# Fitting a helical minibinder to the toxin CcdB

The surface of CcdB covered by this binder runs from the end of the toxin's last helix, across a short helical turn, to a group of strands and their neighboring loops. It mixes aromatic and aliphatic side chains with polar groups and stretches of accessible backbone. The toxin comes from Betaproteobacteria, and its partner here is a helical minibinder of 94 residues.

Target sequence: MARFSVYPNPSSNGYLIDVQADAMSHFNTRMVIPLLPLAEAPKPATVLNPLFEIDGETYSMVTQYMAAYPVKALKSAVFGVEDRRDEIVAAIDLLLQGF

Starting binder sequence: SLSLPEKIKKLRELIEKAKKNPNVSDEEWMEIQMLAGSIGAQMYLQLAAANGDGDDLAEIAAAPMEFFMEVPDYQEQLDKLEEWLDKVEELMKQ

Backbone model:
């Protein structure tokens, strides 16, 4: 499993972004952030909630919903978002350290 | 940045304020959600590092996400967040 891989969300519409640091690769869980369809997401905030276009539909990365997710519940990754690394890391930093 | 205990204290203050004020702004609600997400992630990482990871710990840490997505009543969400913070503090005492 690799950081910035994207998985189908088994529990809702959308996807899960793997944001787990490589130092924790031995855990049975991964830190993930949901990508929710824009209509189903909280109103997006600049920096905190980057927007992604996937197959013509807009998704919000709802960083405040970050959670540890069991590896066994993740299916196969469907794509990656390494090209958006700087935005994803900035959102995470804001969540964890912006207070 | 705030420590985990300081984040918990601040979230409790925001919850108490929100329960008394029927006109919670989008910005105030966003801060509640951000603190809950930050607390859950930090608690999970600290306890998993110390005691080993597990599905039960992950489920407790992620509970606020379920409140926000599945509980339609904002007052009920706030009540559940208070109960959740009690559980977080209990686990962090170990």
């Amino acid at each position: 499993m690799a950081r910035f891989s994207v998985y189908p969300n088994p529990s809702s519409n959308g996807y899960l972004i793997d944001v787990q640091a490589d130092a924790m690769s031995h855990f049975n869980t991964r830190m993930v952030i949901p990508l929710l369809p824009l209509a189903e997401a909280p109103k997006p905030a600049t920096v905190l909630n980057p927007l992604f276009e996937i197959d013509g539909e807009t998704y919000s990365m709802v960083t405040q919903y970050m959670a540890a997710y069991p590896v066994k519940a993740l299916k196969s990754a469907v794509f990656g978002v390494e090209d958006r690394r700087d935005e994803i890391v900035a959102a995470i930093d804001l969540l964890l350290q912006g207070f | 940045s705030l420590s985990l205990p300081e984040k918990i204290k601040k979230l409790r203050e925001l919850i108490e304020k929100a329960k008394k004020n029927p006109n919670v702004s989008d910005e105030e609600w966003m801060e509640i959600q951000m603190l809950a997400g930050s607390i859950g992630a930090q608690m999970y990482l600290q306890l998993a590092a110390a005691n080993g990871d597990g599905d039960d710990l992950a489920e407790i840490a992620a509970a606020p996400m379920e409140f926000f997505m599945e509980v339609p009543d904002y007052q009920e969400q706030l009540d559940k967040l208070e109960e959740w913070l009690d559980k977080v503090e209990e686990l962090m005492k170990q």

Every structure and binding outcome here comes from computation rather than experiment. Each candidate makes one swap in the template, meaning the best binder so far.

## Helix 2 and helix 1 beside the target's last helix

The swap p.Gly37Thr is expected to weaken binding severely. Gly37, in the binder's helix 2, only grazes target Gln64 and Leu95, and with threonine there the binder cannot be placed reliably. A glycine with so little contact can look like an opportunity, but its lack of a side chain may be what lets the helix lie close to the target. The template keeps Gly37.

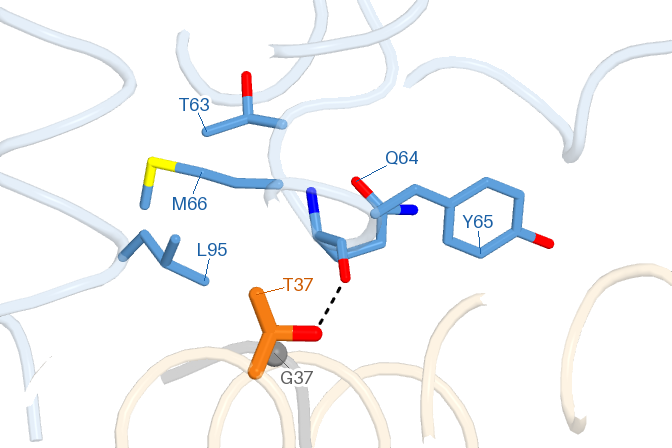
The p.Gly37Thr site, with the old residue in gray, the new one in orange, and target Thr63, Gln64, Tyr65, Met66 and Leu95 in blue. These views use one predicted model apiece and draw its polar contacts as dashes; only those that persist from model to model count as bonds in the text.

The binder bearing p.Lys7Asn is predicted to stick to the target far worse than the template. From helix 1, binder Lys7 donates a hydrogen bond to the backbone of target Leu96. Asparagine can donate hydrogen bonds too, but it is much shorter and uncharged, so it may fail to bridge the gap. The variant gives no dependable model to check this against, and lysine stays.

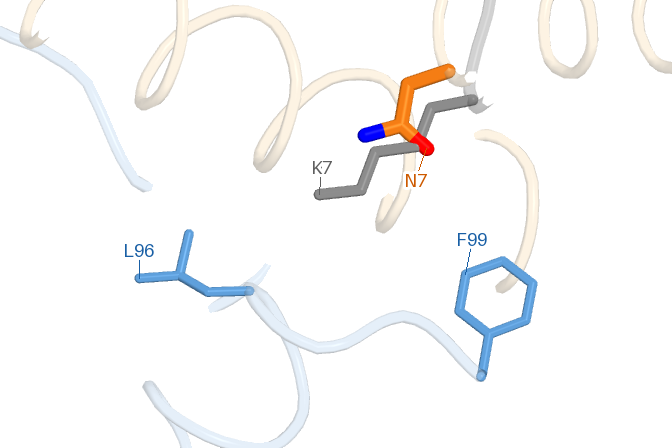
The p.Lys7Asn site with target Leu96 and Phe99.

## The strand around target Ala68 and the flanks of helix 2

With p.Ala62Ser, the modelled complex seems more tightly bound. Ala62, in the binder's helix 3, merely brushes target Ala67. Serine settles against that residue and hydrogen bonds to the backbone of target Ala68, suggesting that a small hydroxyl suits this accessible strand.

Elsewhere, binder Met65 picks up target Pro34 and Ala67, and binder Asp53 gains a hydrogen bond to target Thr29, while binder Leu45 loses target Met31. Ser62 joins the template.

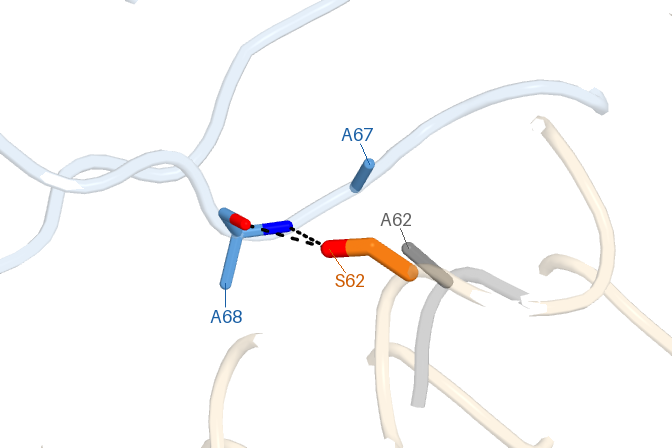
The p.Ala62Ser site with target Ala67 and Ala68.

Predicted affinity following p.Ala48Met stays about level with the template's. In helix 2, alanine and methionine both rest against target Phe27. With the longer side chain, binder Asp55 gains a hydrogen bond to target Asn28, but binder Asp53 loses its contact with Phe27 and its bonds to the target backbone at Asn28 and Thr29. Gains and losses may roughly cancel, and Ala48 is retained.

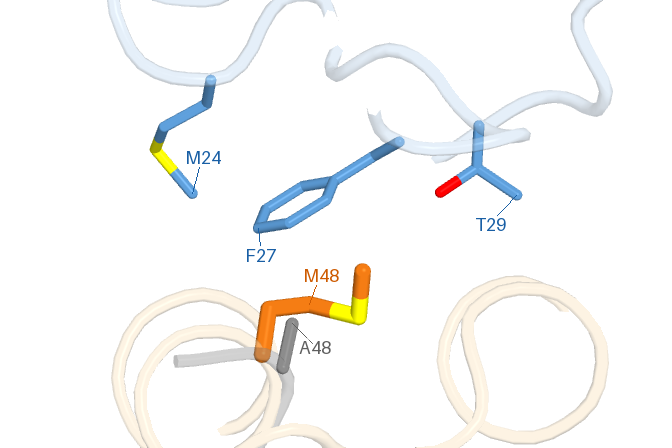
The p.Ala48Met site with target Met24, Phe27 and Thr29.

In the p.Met30Leu variant, the computed interaction with the target is strengthened. Binder Met30, in helix 2, lies against target Ala45 and Leu48, whereas leucine only skims those residues and target Gln64. Lighter contact does not explain the gain. Leucine favors helices and has less flexibility to lose on binding, which might contribute. Leu30 is carried forward alongside Ser62.

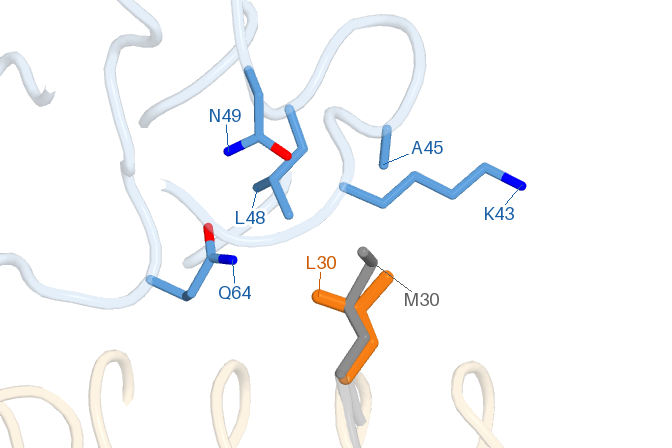
The p.Met30Leu site with target Lys43, Ala45, Leu48, Asn49 and Gln64.

## Backbone near the target's C-terminus

As far as binding the target goes, p.Ser38Arg is predicted to be highly detrimental. Binder Ser38, in helix 2, nestles against target Leu95 and hydrogen bonds to its backbone. With arginine, no trustworthy bound arrangement emerges. A site close enough for serine to reach the backbone probably lacks room for a long, charged side chain, and the template keeps serine.

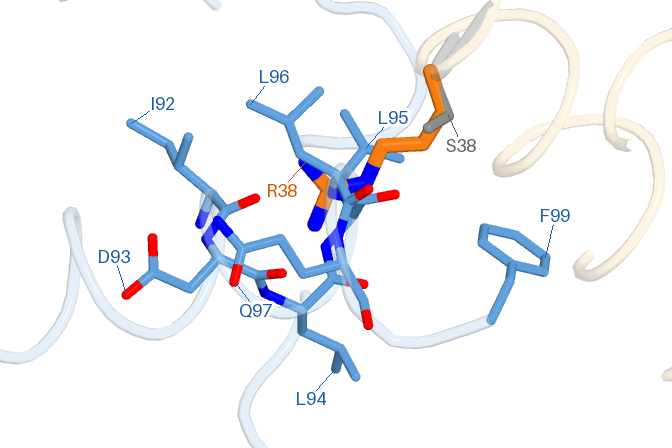
The p.Ser38Arg variant laid onto the template's pose, with target Ile92 through Gln97 and Phe99.

The swap p.Lys7Val is expected to weaken binding. Valine's side chain cannot replace lysine's hydrogen bond to the backbone of target Leu96, and it finds no lasting contact of its own. Binder Ser1 also slips away from target Gln97, hinting that the lysine helps hold the binder's N-terminus in place. Valine is not adopted.

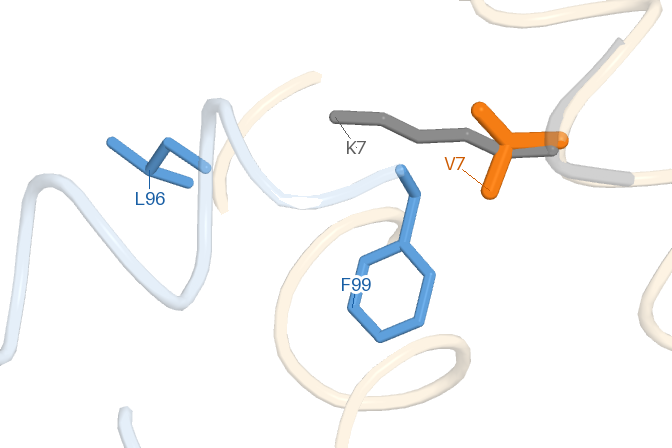
The p.Lys7Val site with target Leu96 and Phe99.

The binder bearing p.Lys7Tyr is modelled as holding the target far less well than the template does. Tyrosine meets target Phe99 but gives up the bond to target Leu96. Binder Ser1 loses target Gln97, and binder Ser38 loses its hydrogen bond to the backbone of target Leu95. Accommodating the ring appears to disturb the surrounding interface, and the swap is dropped.

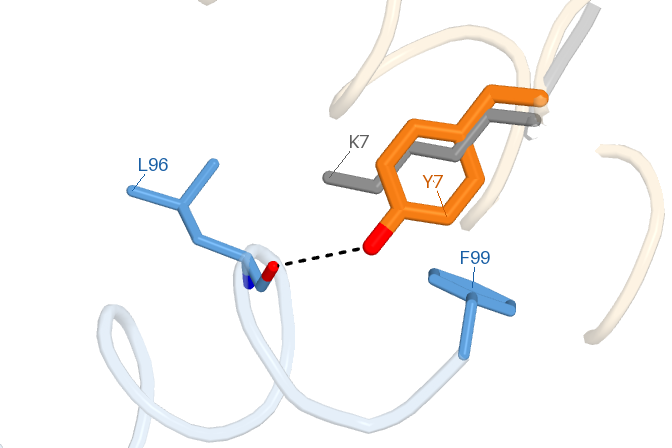
The p.Lys7Tyr site with target Leu96 and Phe99.

With p.Lys7Leu, the computed complex seems more loosely bound. Leucine also trades the backbone hydrogen bond for contact with target Phe99, though without tyrosine's losses elsewhere. Taken together, the asparagine, valine, tyrosine and leucine results suggest a need for a long, flexible, positive donor. That would suit the end of a target helix, where backbone carbonyls are often free. Lys7 remains.

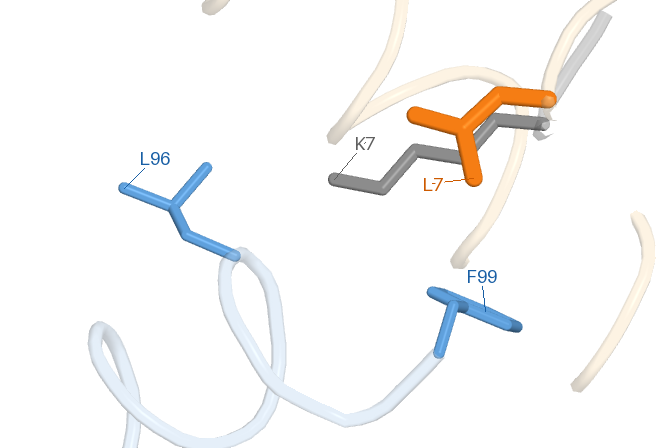
The p.Lys7Leu site with target Leu96 and Phe99.

## The patches around target Tyr65 and Phe99

Predicted affinity following p.Met65Asp falls sharply relative to the template. Binder Met65, in helix 3, lies across target Pro34, Tyr65 and Ala67, a largely nonpolar patch. The aspartate variant has no convincing placement on the target. A short carboxylate would probably cover less of this surface and be costly to pull out of water, so the loss makes chemical sense. Methionine stays.

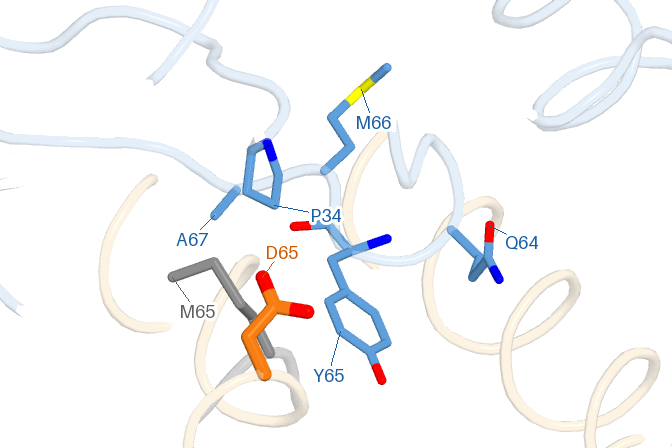
The p.Met65Asp variant laid onto the template's pose, with target Pro34, Gln64, Tyr65, Met66 and Ala67.

In the p.Leu2Glu variant, the modelled interaction is weakened. Leu2, in the binder's N-terminal loop, leans on target Phe99 and shares a backbone-to-backbone hydrogen bond with it. Glutamate preserves both, so the contacts alone do not account for the drop. Phe99 ends the target chain, and an acid may be a poor neighbor for its ring and terminal carboxylate. The template keeps Leu2.

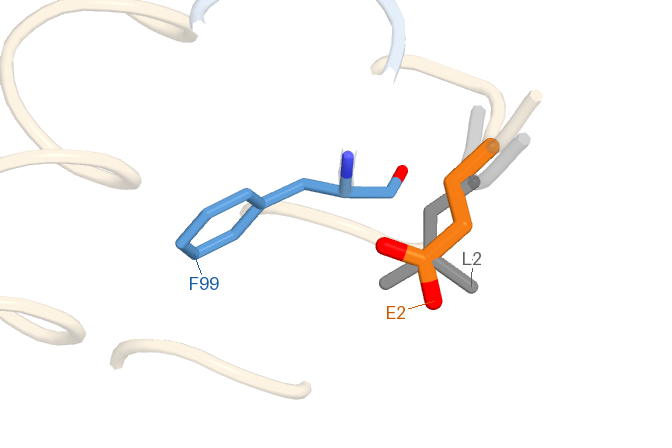
The p.Leu2Glu site with target Phe99.

For predicted binding, p.Met69Ser is strongly detrimental. Binder Met69 reaches from helix 3 to target Leu36 and Tyr65, while serine manages only a faint touch on Tyr65. Farther off, binder Asp53 loses target Phe27 and its bonds to the target backbone at Asn28 and Thr29. Removing this nonpolar support may shift how the whole binder sits, and the swap is set aside.

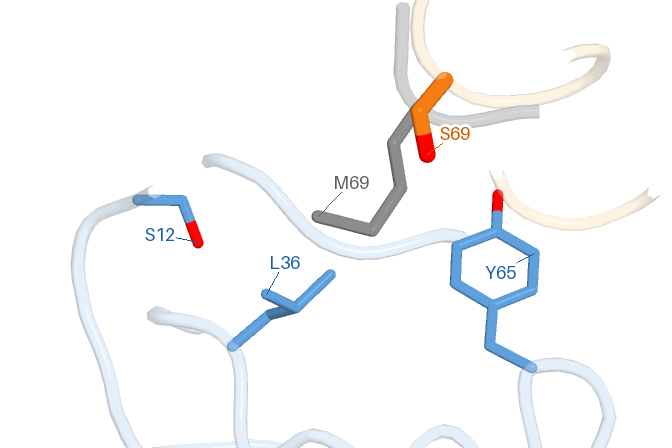
The p.Met69Ser site with target Ser12, Leu36 and Tyr65.

The swap p.Phe68Val is expected to weaken binding greatly. Valine still touches target Tyr65 from helix 3, as phenylalanine does, but the neighboring binder Met69 loses its hold on that tyrosine. The large ring probably both supplies surface and helps organize its neighbor, and beta-branched valine is also less comfortable in a helix. Phe68 stays in the template.

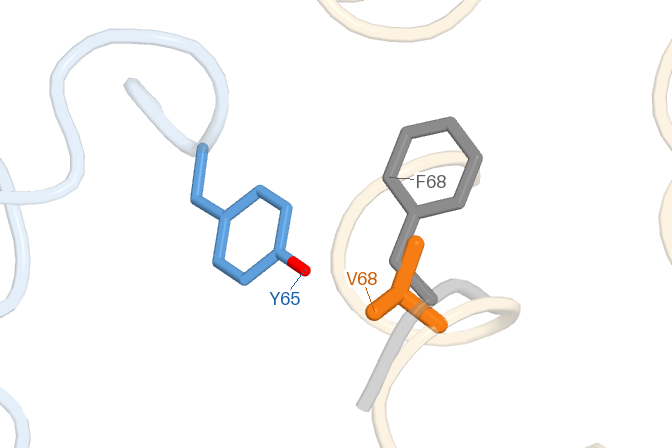
The p.Phe68Val site with target Tyr65.

## The middle of helix 2 and the loop beyond it

The binder bearing p.Gly40Asn is predicted to stick to the target better than the template. Binder Gly40 has no persistent partner, whereas asparagine reaches out from helix 2 to hydrogen bond with the backbone of target Met66. Its amide seems to have suitable length and polarity for the gap.

Other contacts shift as well. Binder Tyr44 gains a hydrogen bond to target Gln20, binder Ala61 pairs backbone to backbone with target Ala68, and binder Met65 meets target Leu16. In exchange, binder Ala41 and Ala58 lose target Met66 and Thr29 respectively, and a salt bridge from binder Asp55 to target Lys72 disappears. Asn40 enters the template with Leu30 and Ser62.

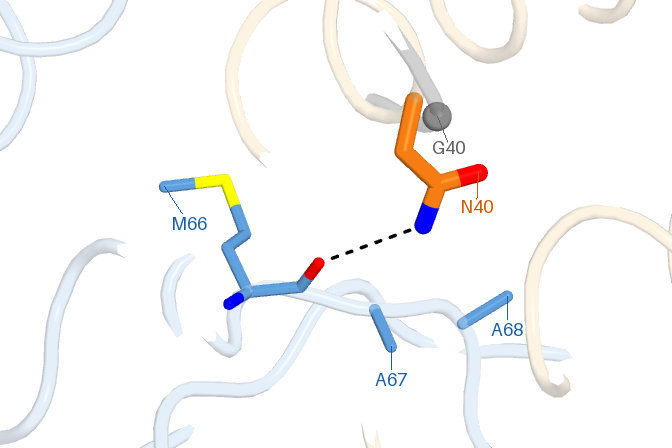
The p.Gly40Asn site with target Met66, Ala67 and Ala68.

With p.Leu35Ile, the modelled complex seems about as tightly bound as before. Either isomer sits against target Phe99 from helix 2, which suggests some tolerance of shape at this nonpolar contact. Binder Met34 loses target Leu95 and binder Leu45 loses target Met24, at no clear cost. The template keeps Leu35.

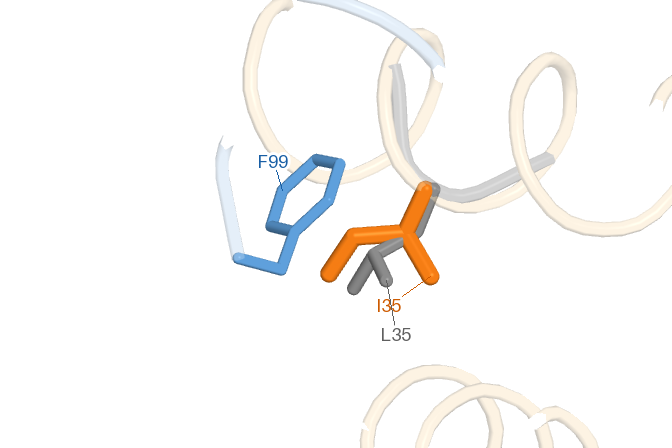
The p.Leu35Ile site with target Phe99.

Computed affinity following p.Asp53Val is roughly maintained. In the binder loop after helix 2, Asp53 touches target Phe27 and Asn28 and hydrogen bonds to the backbone of Asn28 and Thr29, as well as the Thr29 side chain. Valine simply lies against target Phe27 and Thr29. Nonpolar contact may compensate, or those bonds may offer little advantage over bonds to water. Asp53 is retained.

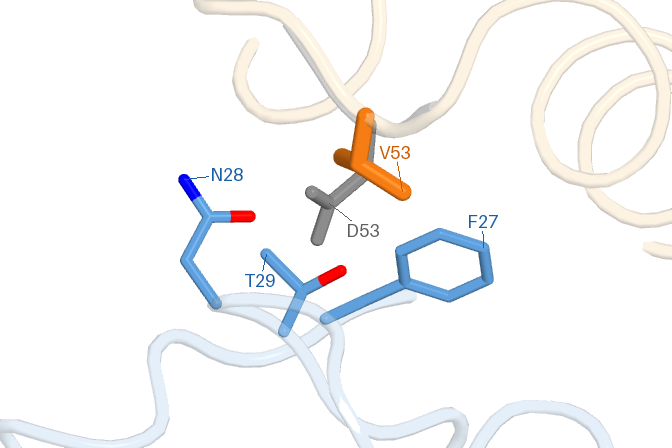
The p.Asp53Val site with target Phe27, Asn28 and Thr29.

In the p.Gly37Tyr variant, the predicted interaction is drastically weakened. Glycine's light contact with target Gln64 and Leu95 gives way to a binder with no reliable bound position. Threonine and tyrosine differ widely in size yet fare similarly badly, which points to very little room at this spot on helix 2. Gly37 stays.

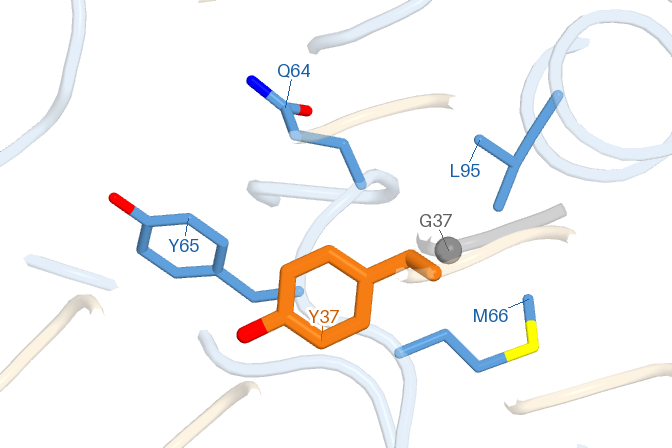
The p.Gly37Tyr site with target Gln64, Tyr65, Met66 and Leu95.

## The whole interface

The best design carries p.Met30Leu/p.Gly40Asn/p.Ala62Ser. It is predicted to bind far better than the starting binder, and its interface is modelled with confidence.

Final binder sequence: SLSLPEKIKKLRELIEKAKKNPNVSDEEWLEIQMLAGSINAQMYLQLAAANGDGDDLAEIASAPMEFFMEVPDYQEQLDKLEEWLDKVEELMKQ

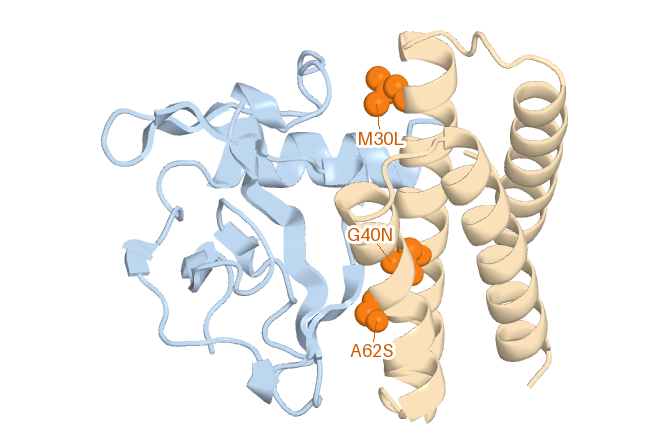
The final complex, with the target in pale blue, the binder in pale orange, and side chains that differ from the start as orange spheres.

The predictions favor a binder whose polar side chains are sized to reach CcdB's backbone: a long lysine at binder position 7 for target Leu96, serine at 38 for target Leu95, asparagine at 40 for target Met66, and serine at 62 for target Ala68. They also favor large nonpolar residues at binder positions 65, 68 and 69, covering the patch around target Pro34, Leu36 and Tyr65, and leucine at binder position 2 beside target Phe99. Leucine is preferred to methionine at binder position 30, for reasons the contacts leave open.

There is some latitude at binder positions 35, 48 and 53, where isoleucine, methionine and valine respectively leave predicted binding about the same. On the binder, the models argue against adding a side chain at Gly37, crowding position 38, exchanging Lys7 for a shorter or greasier residue, shrinking Phe68 or Met69, and putting an acid at position 2 or 65.